Editing a nanobody against a RelE/StbE family toxin

The target was an addiction module toxin of the RelE/StbE family, from Actinomycetes: MTYRVEFSPSASRQFRKLDGSARRRIQGAIELLQGEPRPSGAKKLVGGDGEWRVRTGDYRIIYEIHDDVLLVLVLAVGHRREIYQRL

The starting binder was a nanobody: QVQLVESGGGSVQAGGSLRLSCAASGQTDSIRRLGWFRQAPGKEREGVAALRRYVGKTYYADSVKGRFTVSLDNAKNTVYLQMNSLKPEDTALYYCAARGILRTGRTPFDGYAYWGQGTQVTVSA

In silico complex, binder last:
Amino acid sequence: MTYRVEFSPSASRQFRKLDGSARRRIQGAIELLQGEPRPSGAKKLVGGDGEWRVRTGDYRIIYEIHDDVLLVLVLAVGHRREIYQRL
Amino acid sequence: QVQLVESGGGSVQAGGSLRLSCAASGQTDSIRRLGWFRQAPGKEREGVAALRRYVGKTYYADSVKGRFTVSLDNAKNTVYLQMNSLKPEDTALYYCAARGILRTGRTPFDGYAYWGQGTQVTVSA
Repeated sequence: MTYRVEFSPSASRQFRKLDGSARRRIQGAIELLQGEPRPSGAKKLVGGDGEWRVRTGDYRIIYEIHDDVLLVLVLAVGHRREIYQRL
Repeated sequence: QVQLVESGGGSVQAGGSLRLSCAASGQTDSIRRLGWFRQAPGKEREGVAALRRYVGKTYYADSVKGRFTVSLDNAKNTVYLQMNSLKPEDTALYYCAARGILRTGRTPFDGYAYWGQGTQVTVSA
């Protein structure tokens, strides 16, 4: 049924810096990941280390999936132009 | 920010061994891959060994395969490079490096953003 979601310390800091509308949008996308962590719009990062990415508007959520414990670990959140600069 | 500090460099005779250490501090949760690079005088910096932090998969330059081993102690945030059967051509300044999430990458040695100051390894004939 449902994956639980945790944020890394880095993702938590990024999330807190977003404005309210961005946070609501990202929260909504994360809630969908709890039901389906590999939606059709998700991509594995090329050359990555198991990271997945989903988009919601101009925002991106980078995460990893732990199927054995039903966990989505959010690694980064942010605007598409800024998210990789913060890593 | 991530800070990396190397140690363990020194001088040895050919055929000898050294173990390099690299302690990571700061926002270490952002680290997804750690690596060792080296630069000999007059040469370009080259990748030596890399390790995917959570999966544990390792990568090596062909010139060091079978002689060098990279490993990680997650509890200490410390990556190691065990260097065996050392040759004079292994003489170089060795750097520890780390990267976070990379948007795209083609090799195990792409996109390293955090670098140590280096530790000298000198191998005498």

Both chains are numbered sequentially, not by an antibody scheme. The target site comprised a helical patch around P9, S10 and R13, a loop from L45 to E51, strand residues including I62, E64 and L75, and the C-terminal Y84 to L87. Every structure and every effect on binding described here was computed, with outcomes judged by an interface score and not by experiment.

The first round changed T to A at position 104, in CDR3, and the result was inferior by the score. Threonine had only grazed target V46, yet with alanine the binder could not be placed reliably. So light a contact does not explain the loss, and the starting sequence remained the working design.

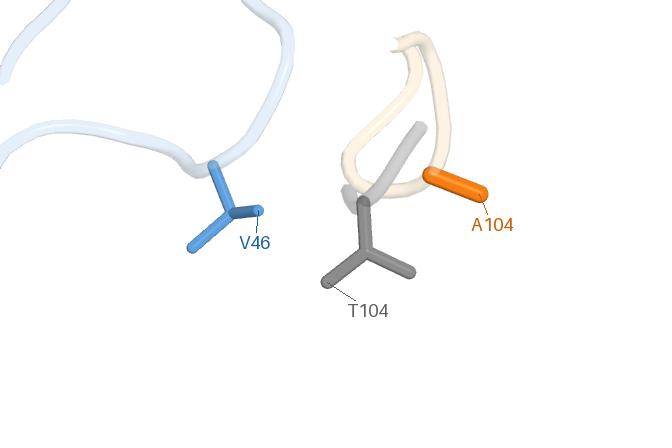
T to A at binder position 104 near target V46, with the old side chain gray, the new one orange and target residues blue. In every panel, a dashed line is a polar contact in that particular model; only those that persist from model to model count as bonds in the text.

Changing R to Q at position 103, also in CDR3, left the score about level. Glutamine lay against target Y84 as arginine had, suggesting that this contact needed no charge. Binder Y114 lost its hydrogen bond to the backbone of target L87, and the edit was not kept.

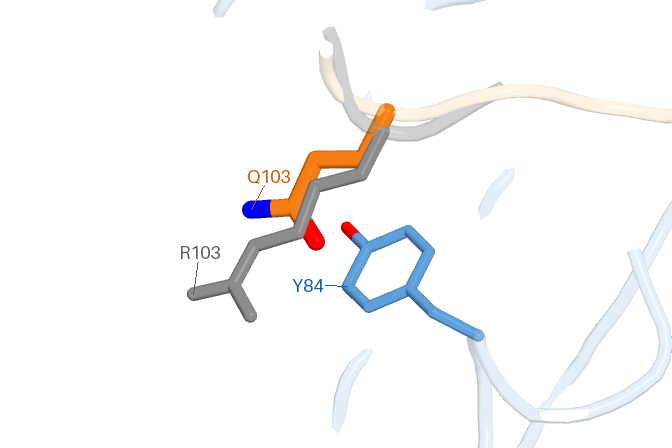
R to Q at binder position 103, near target Y84.

Round three, K in place of R at position 33 in CDR1, proved inferior. Arginine had formed a salt bridge with target D49, whereas the lysine variant had no dependable binding mode. Positive charge alone was apparently insufficient.

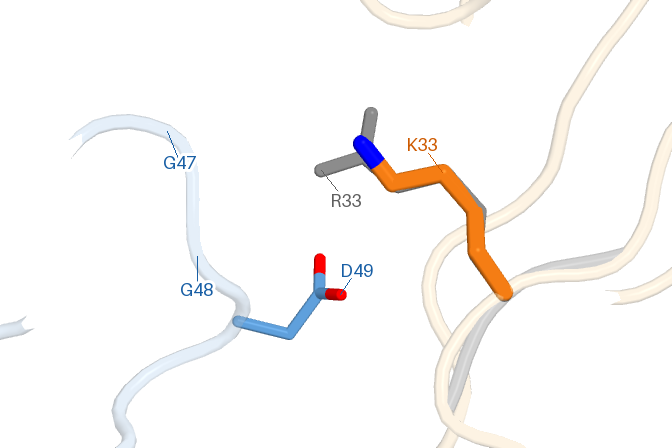
R to K at binder position 33, laid onto the earlier pose, with target G47, G48 and D49.

R to S at position 33 was also inferior. Serine is short and neutral, ill suited to replacing the bridge to target D49, and the placement was again uncertain.

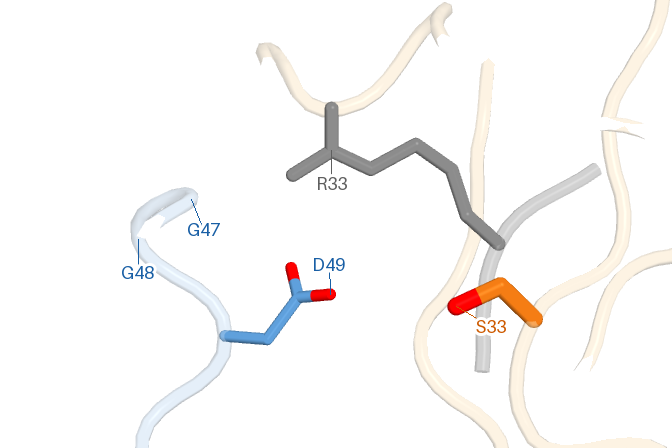
R to S at binder position 33, with target G47, G48 and D49.

Next came I to V at position 101, in CDR3, which the score rated inferior. Isoleucine had rested against target E51, I62 and L75, but valine yielded no trustworthy arrangement. In this version of the loop, losing one carbon may have loosened the fit.

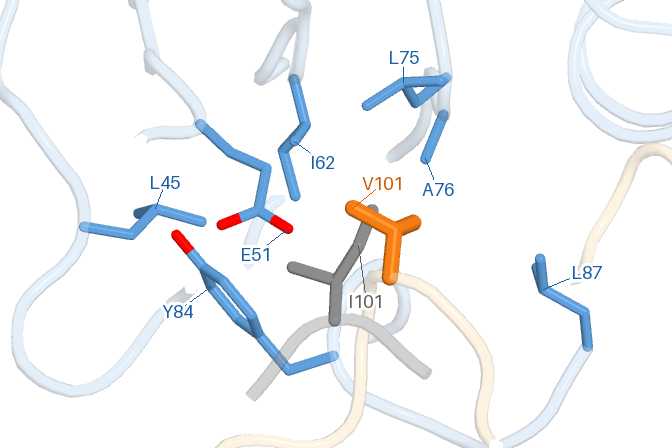
I to V at binder position 101, with target E51, I62, L75 and nearby residues.

R to L at position 33 gave an inferior design. Leucine offers bulk but cannot pair with target D49, and the model did not settle on a complex. The three substitutions together suggested a need for arginine's long reach and its broad, hydrogen-bonding guanidinium group.

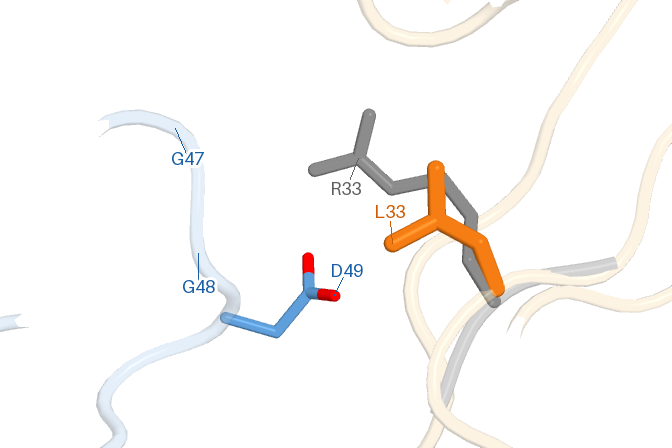
R to L at binder position 33, laid onto the earlier pose, with target G47, G48 and D49.

Round seven changed Y to R at position 54, in CDR2, and was superior by the score. Tyrosine had made no consistent contact. Arginine lay against target E64, formed a salt bridge with it and hydrogen-bonded to the backbone of target I65. A long, positive side chain seemed to suit this acidic spot, and R54 entered the working design.

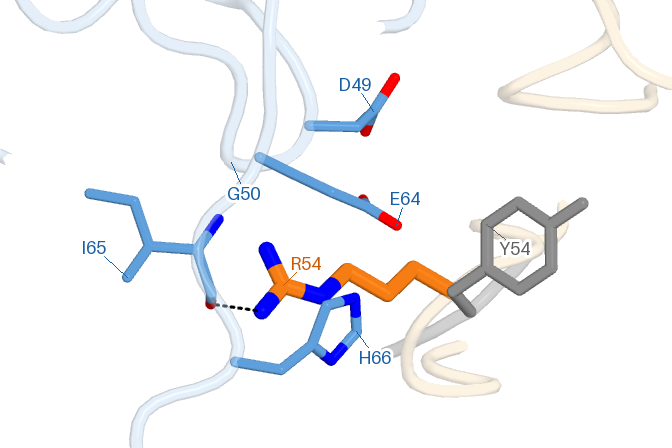
Y to R at binder position 54, with target E64, I65, H66 and nearby residues.

With L to G at position 102, in CDR3, the design was far superior. Leucine had touched target I62. Glycine gave that up, but its backbone hydrogen-bonded to target E51, and binder G105 gained a main-chain hydrogen bond with target G47. Removing the side chain probably let the loop bend closer to the target. G102 was carried forward alongside R54.

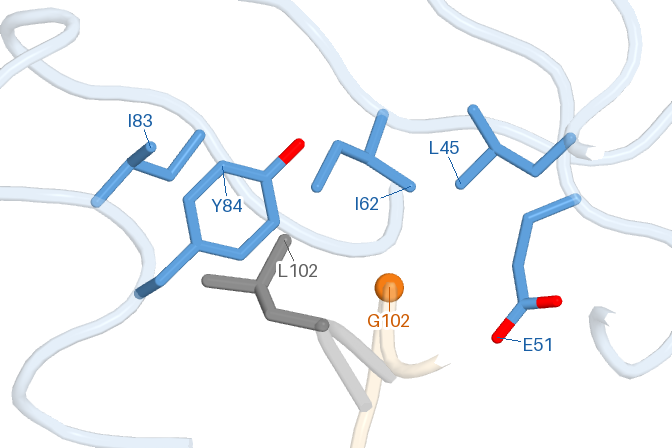
L to G at binder position 102, with target E51, I62 and nearby residues.

The score judged R to L at position 103 inferior to this new working design. Arginine had brushed target G47, G48, E51, Y84 and L87. Leucine retained only the first three, although binder T104 gained contact with target G48. Given glutamine's earlier result, a long polar side chain may suit this position better than a branched hydrophobic one.

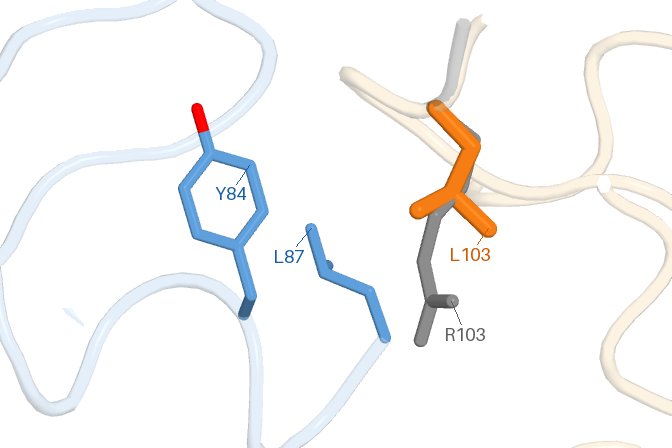
R to L at binder position 103, near target Y84 and L87.

Round ten, D to L at position 29 in CDR1, was far inferior. Aspartate had lain against target P9, hydrogen-bonded to the side chain and backbone of S10, and formed a salt bridge with R13. Leucine, which has no polar group, kept only the P9 contact. Binder Q27 also left target R13, and binder G105 lost its bond to target G47. The carboxylate appeared to anchor CDR1 to the helix.

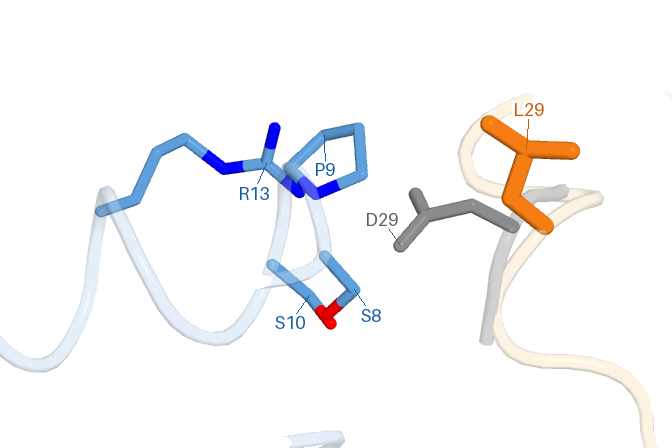
D to L at binder position 29, with target S8, P9, S10 and R13.

T to P at position 104 produced a far inferior design. Threonine had by now been resting against target G47, while proline merely skimmed V46. The neighboring G105 bond disappeared, as did the close packing of binder R33 with target D49. Since alanine had also fared poorly, threonine may help shape this turn in a way neither replacement could.

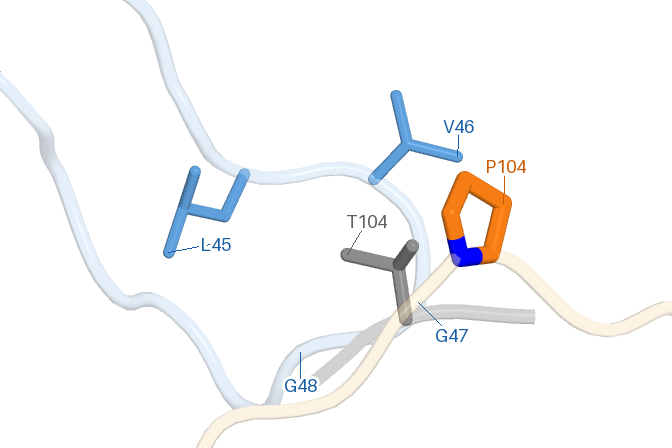
T to P at binder position 104, with target L45 to G48.

Changing G to Y at position 105, in CDR3, was inferior by the score. Tyrosine lay across target G47 and G48 in place of glycine's main-chain hydrogen bond. Binder R33 and R52 lost their salt bridges to target D49, although binder R32 gained one, along with contact to target E51, and R33 bonded to the G47 backbone. The bulky ring probably disturbed the arginines' arrangement around the target loop.

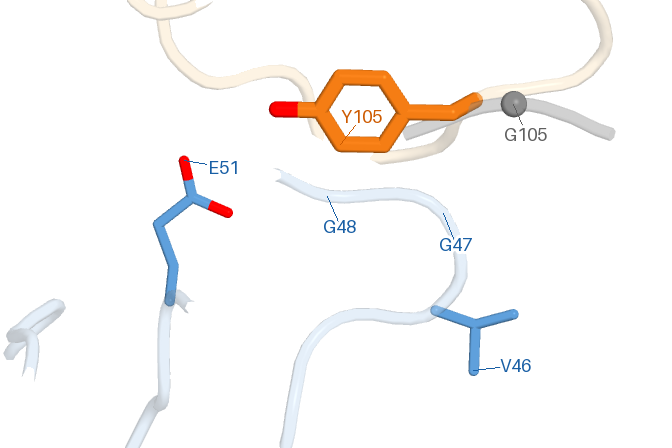
G to Y at binder position 105, with target V46, G47, G48 and E51.

Round thirteen changed R back to Y at position 54 and came out far inferior. Arginine had supplied a salt bridge to target E64 and a hydrogen bond to H66, while tyrosine again found no lasting partner. R54 therefore still mattered with G102 present.

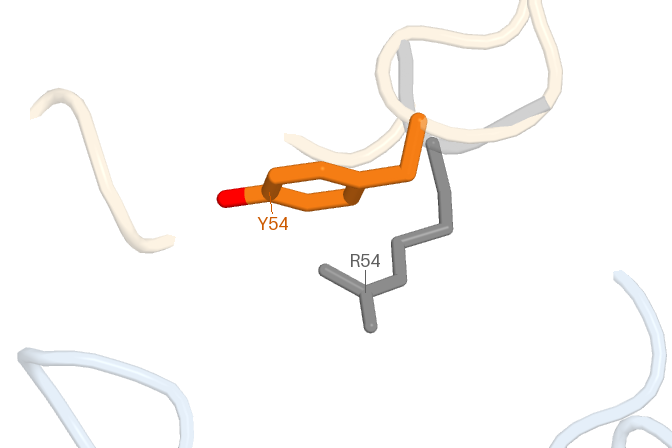
R to Y at binder position 54, with the old binder laid onto the new pose and no target residue close enough to draw.

Far inferior was also the verdict on R to Y at position 99, in CDR3. Arginine had bridged to target D49 and hydrogen-bonded to the G47 backbone. With tyrosine the binder's position was unresolved, plausibly because an uncharged ring could not do both jobs.

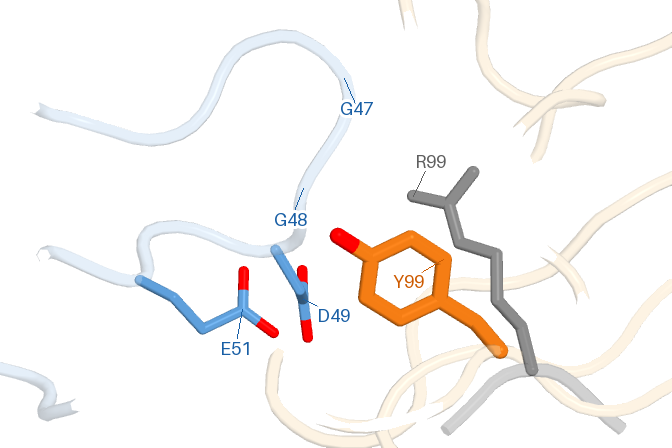
R to Y at binder position 99, with target G47, G48, D49 and E51.

R to K at position 32, in CDR1, scored as inferior. Arginine had bridged both target E51 and E64, hydrogen-bonded to the D49 backbone and touched L75. Lysine lay against D49 and E51 but, of those polar links, kept only the E64 bridge. Its single amino group seemed unable to serve as many partners.

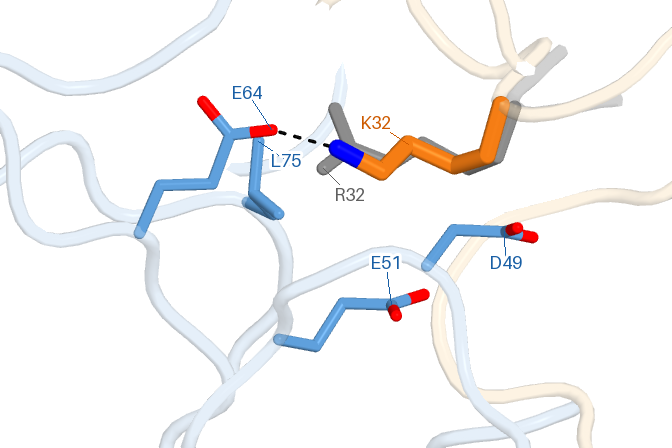
R to K at binder position 32, with target D49, E51, E64 and L75.

I to L at position 101 made the design far inferior. Isoleucine had nestled among target I62, L75 and L87, and leucine traded I62 for E51. Binder G102, T104 and G105 all lost their holds on target E51 or G47. Moving the branch one carbon farther from the backbone may have displaced the whole loop.

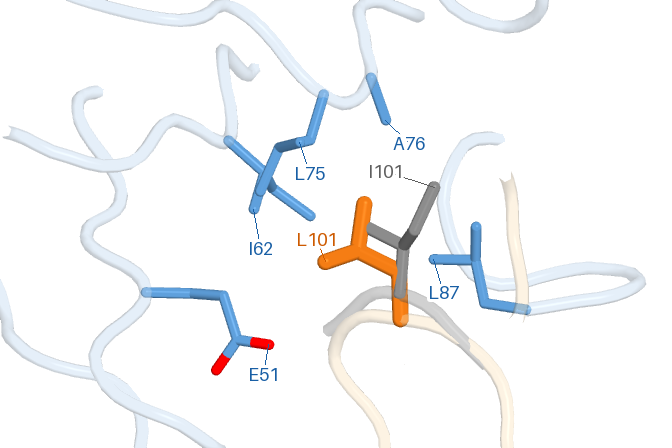
I to L at binder position 101, with target I62, L75, L87 and nearby residues.

Round seventeen applied I to V at position 101 to the working design, and it was superior by the score. Valine kept contact with target I62, L75 and L87, and binder R32 gained packing with target E51. The same edit had been inferior before R54 and G102 arrived, so its value depended on context. Perhaps the reshaped loop suited a smaller side chain that retained isoleucine's early branch. V101 was kept.

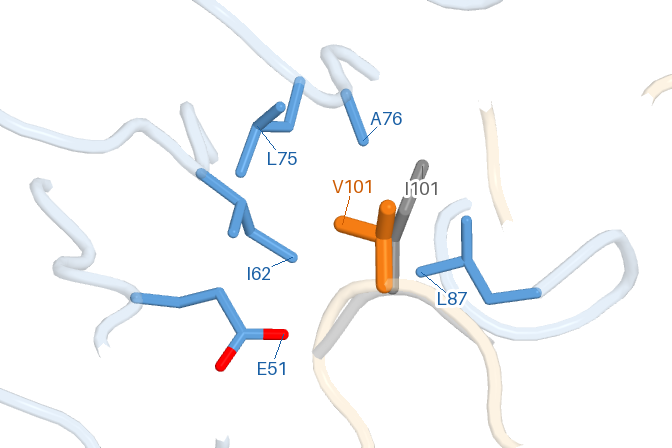
I to V at binder position 101, with target I62, L75, L87 and nearby residues.

The best design thus carried R54, V101 and G102. It was far superior to the start by the score, and its interface was predicted with confidence: QVQLVESGGGSVQAGGSLRLSCAASGQTDSIRRLGWFRQAPGKEREGVAALRRRVGKTYYADSVKGRFTVSLDNAKNTVYLQMNSLKPEDTALYYCAARGVGRTGRTPFDGYAYWGQGTQVTVSA

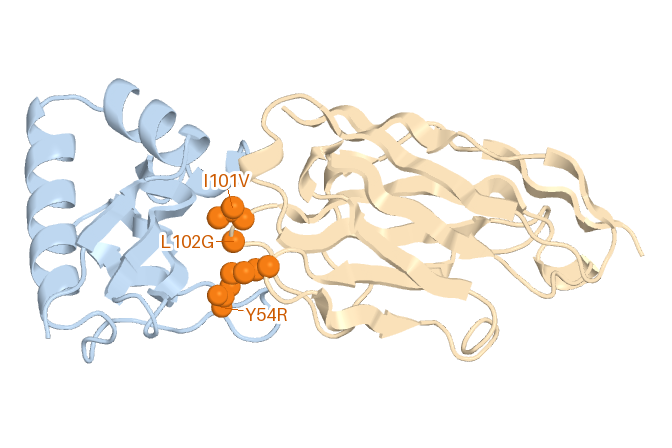
The final complex, with the target pale blue, the binder pale orange and side chains differing from the start as orange spheres.

The predictions favored a binder that met the target's acidic residues with arginines: R33, R52 and R99 around D49, R32 across E51 and E64, and R54 at E64 and H66. Lysine fell short in both places it was tried. The target's helix called for a small, acidic hydrogen-bond acceptor, binder D29, facing S10 and R13.

The hydrophobic patch of target I62, L75 and L87 favored a beta-branched residue at binder position 101, with valine preferred once R54 and G102 were present. Glycines at binder positions 102 and 105, with T104 between them, supported backbone bonds to target E51 and G47, while position 103 had tolerated glutamine in the starting design. The predictions argued against neutralizing the salt-bridging anchors, placing leucine at positions 101 to 103, replacing T104 with alanine or proline, or adding bulk at 105.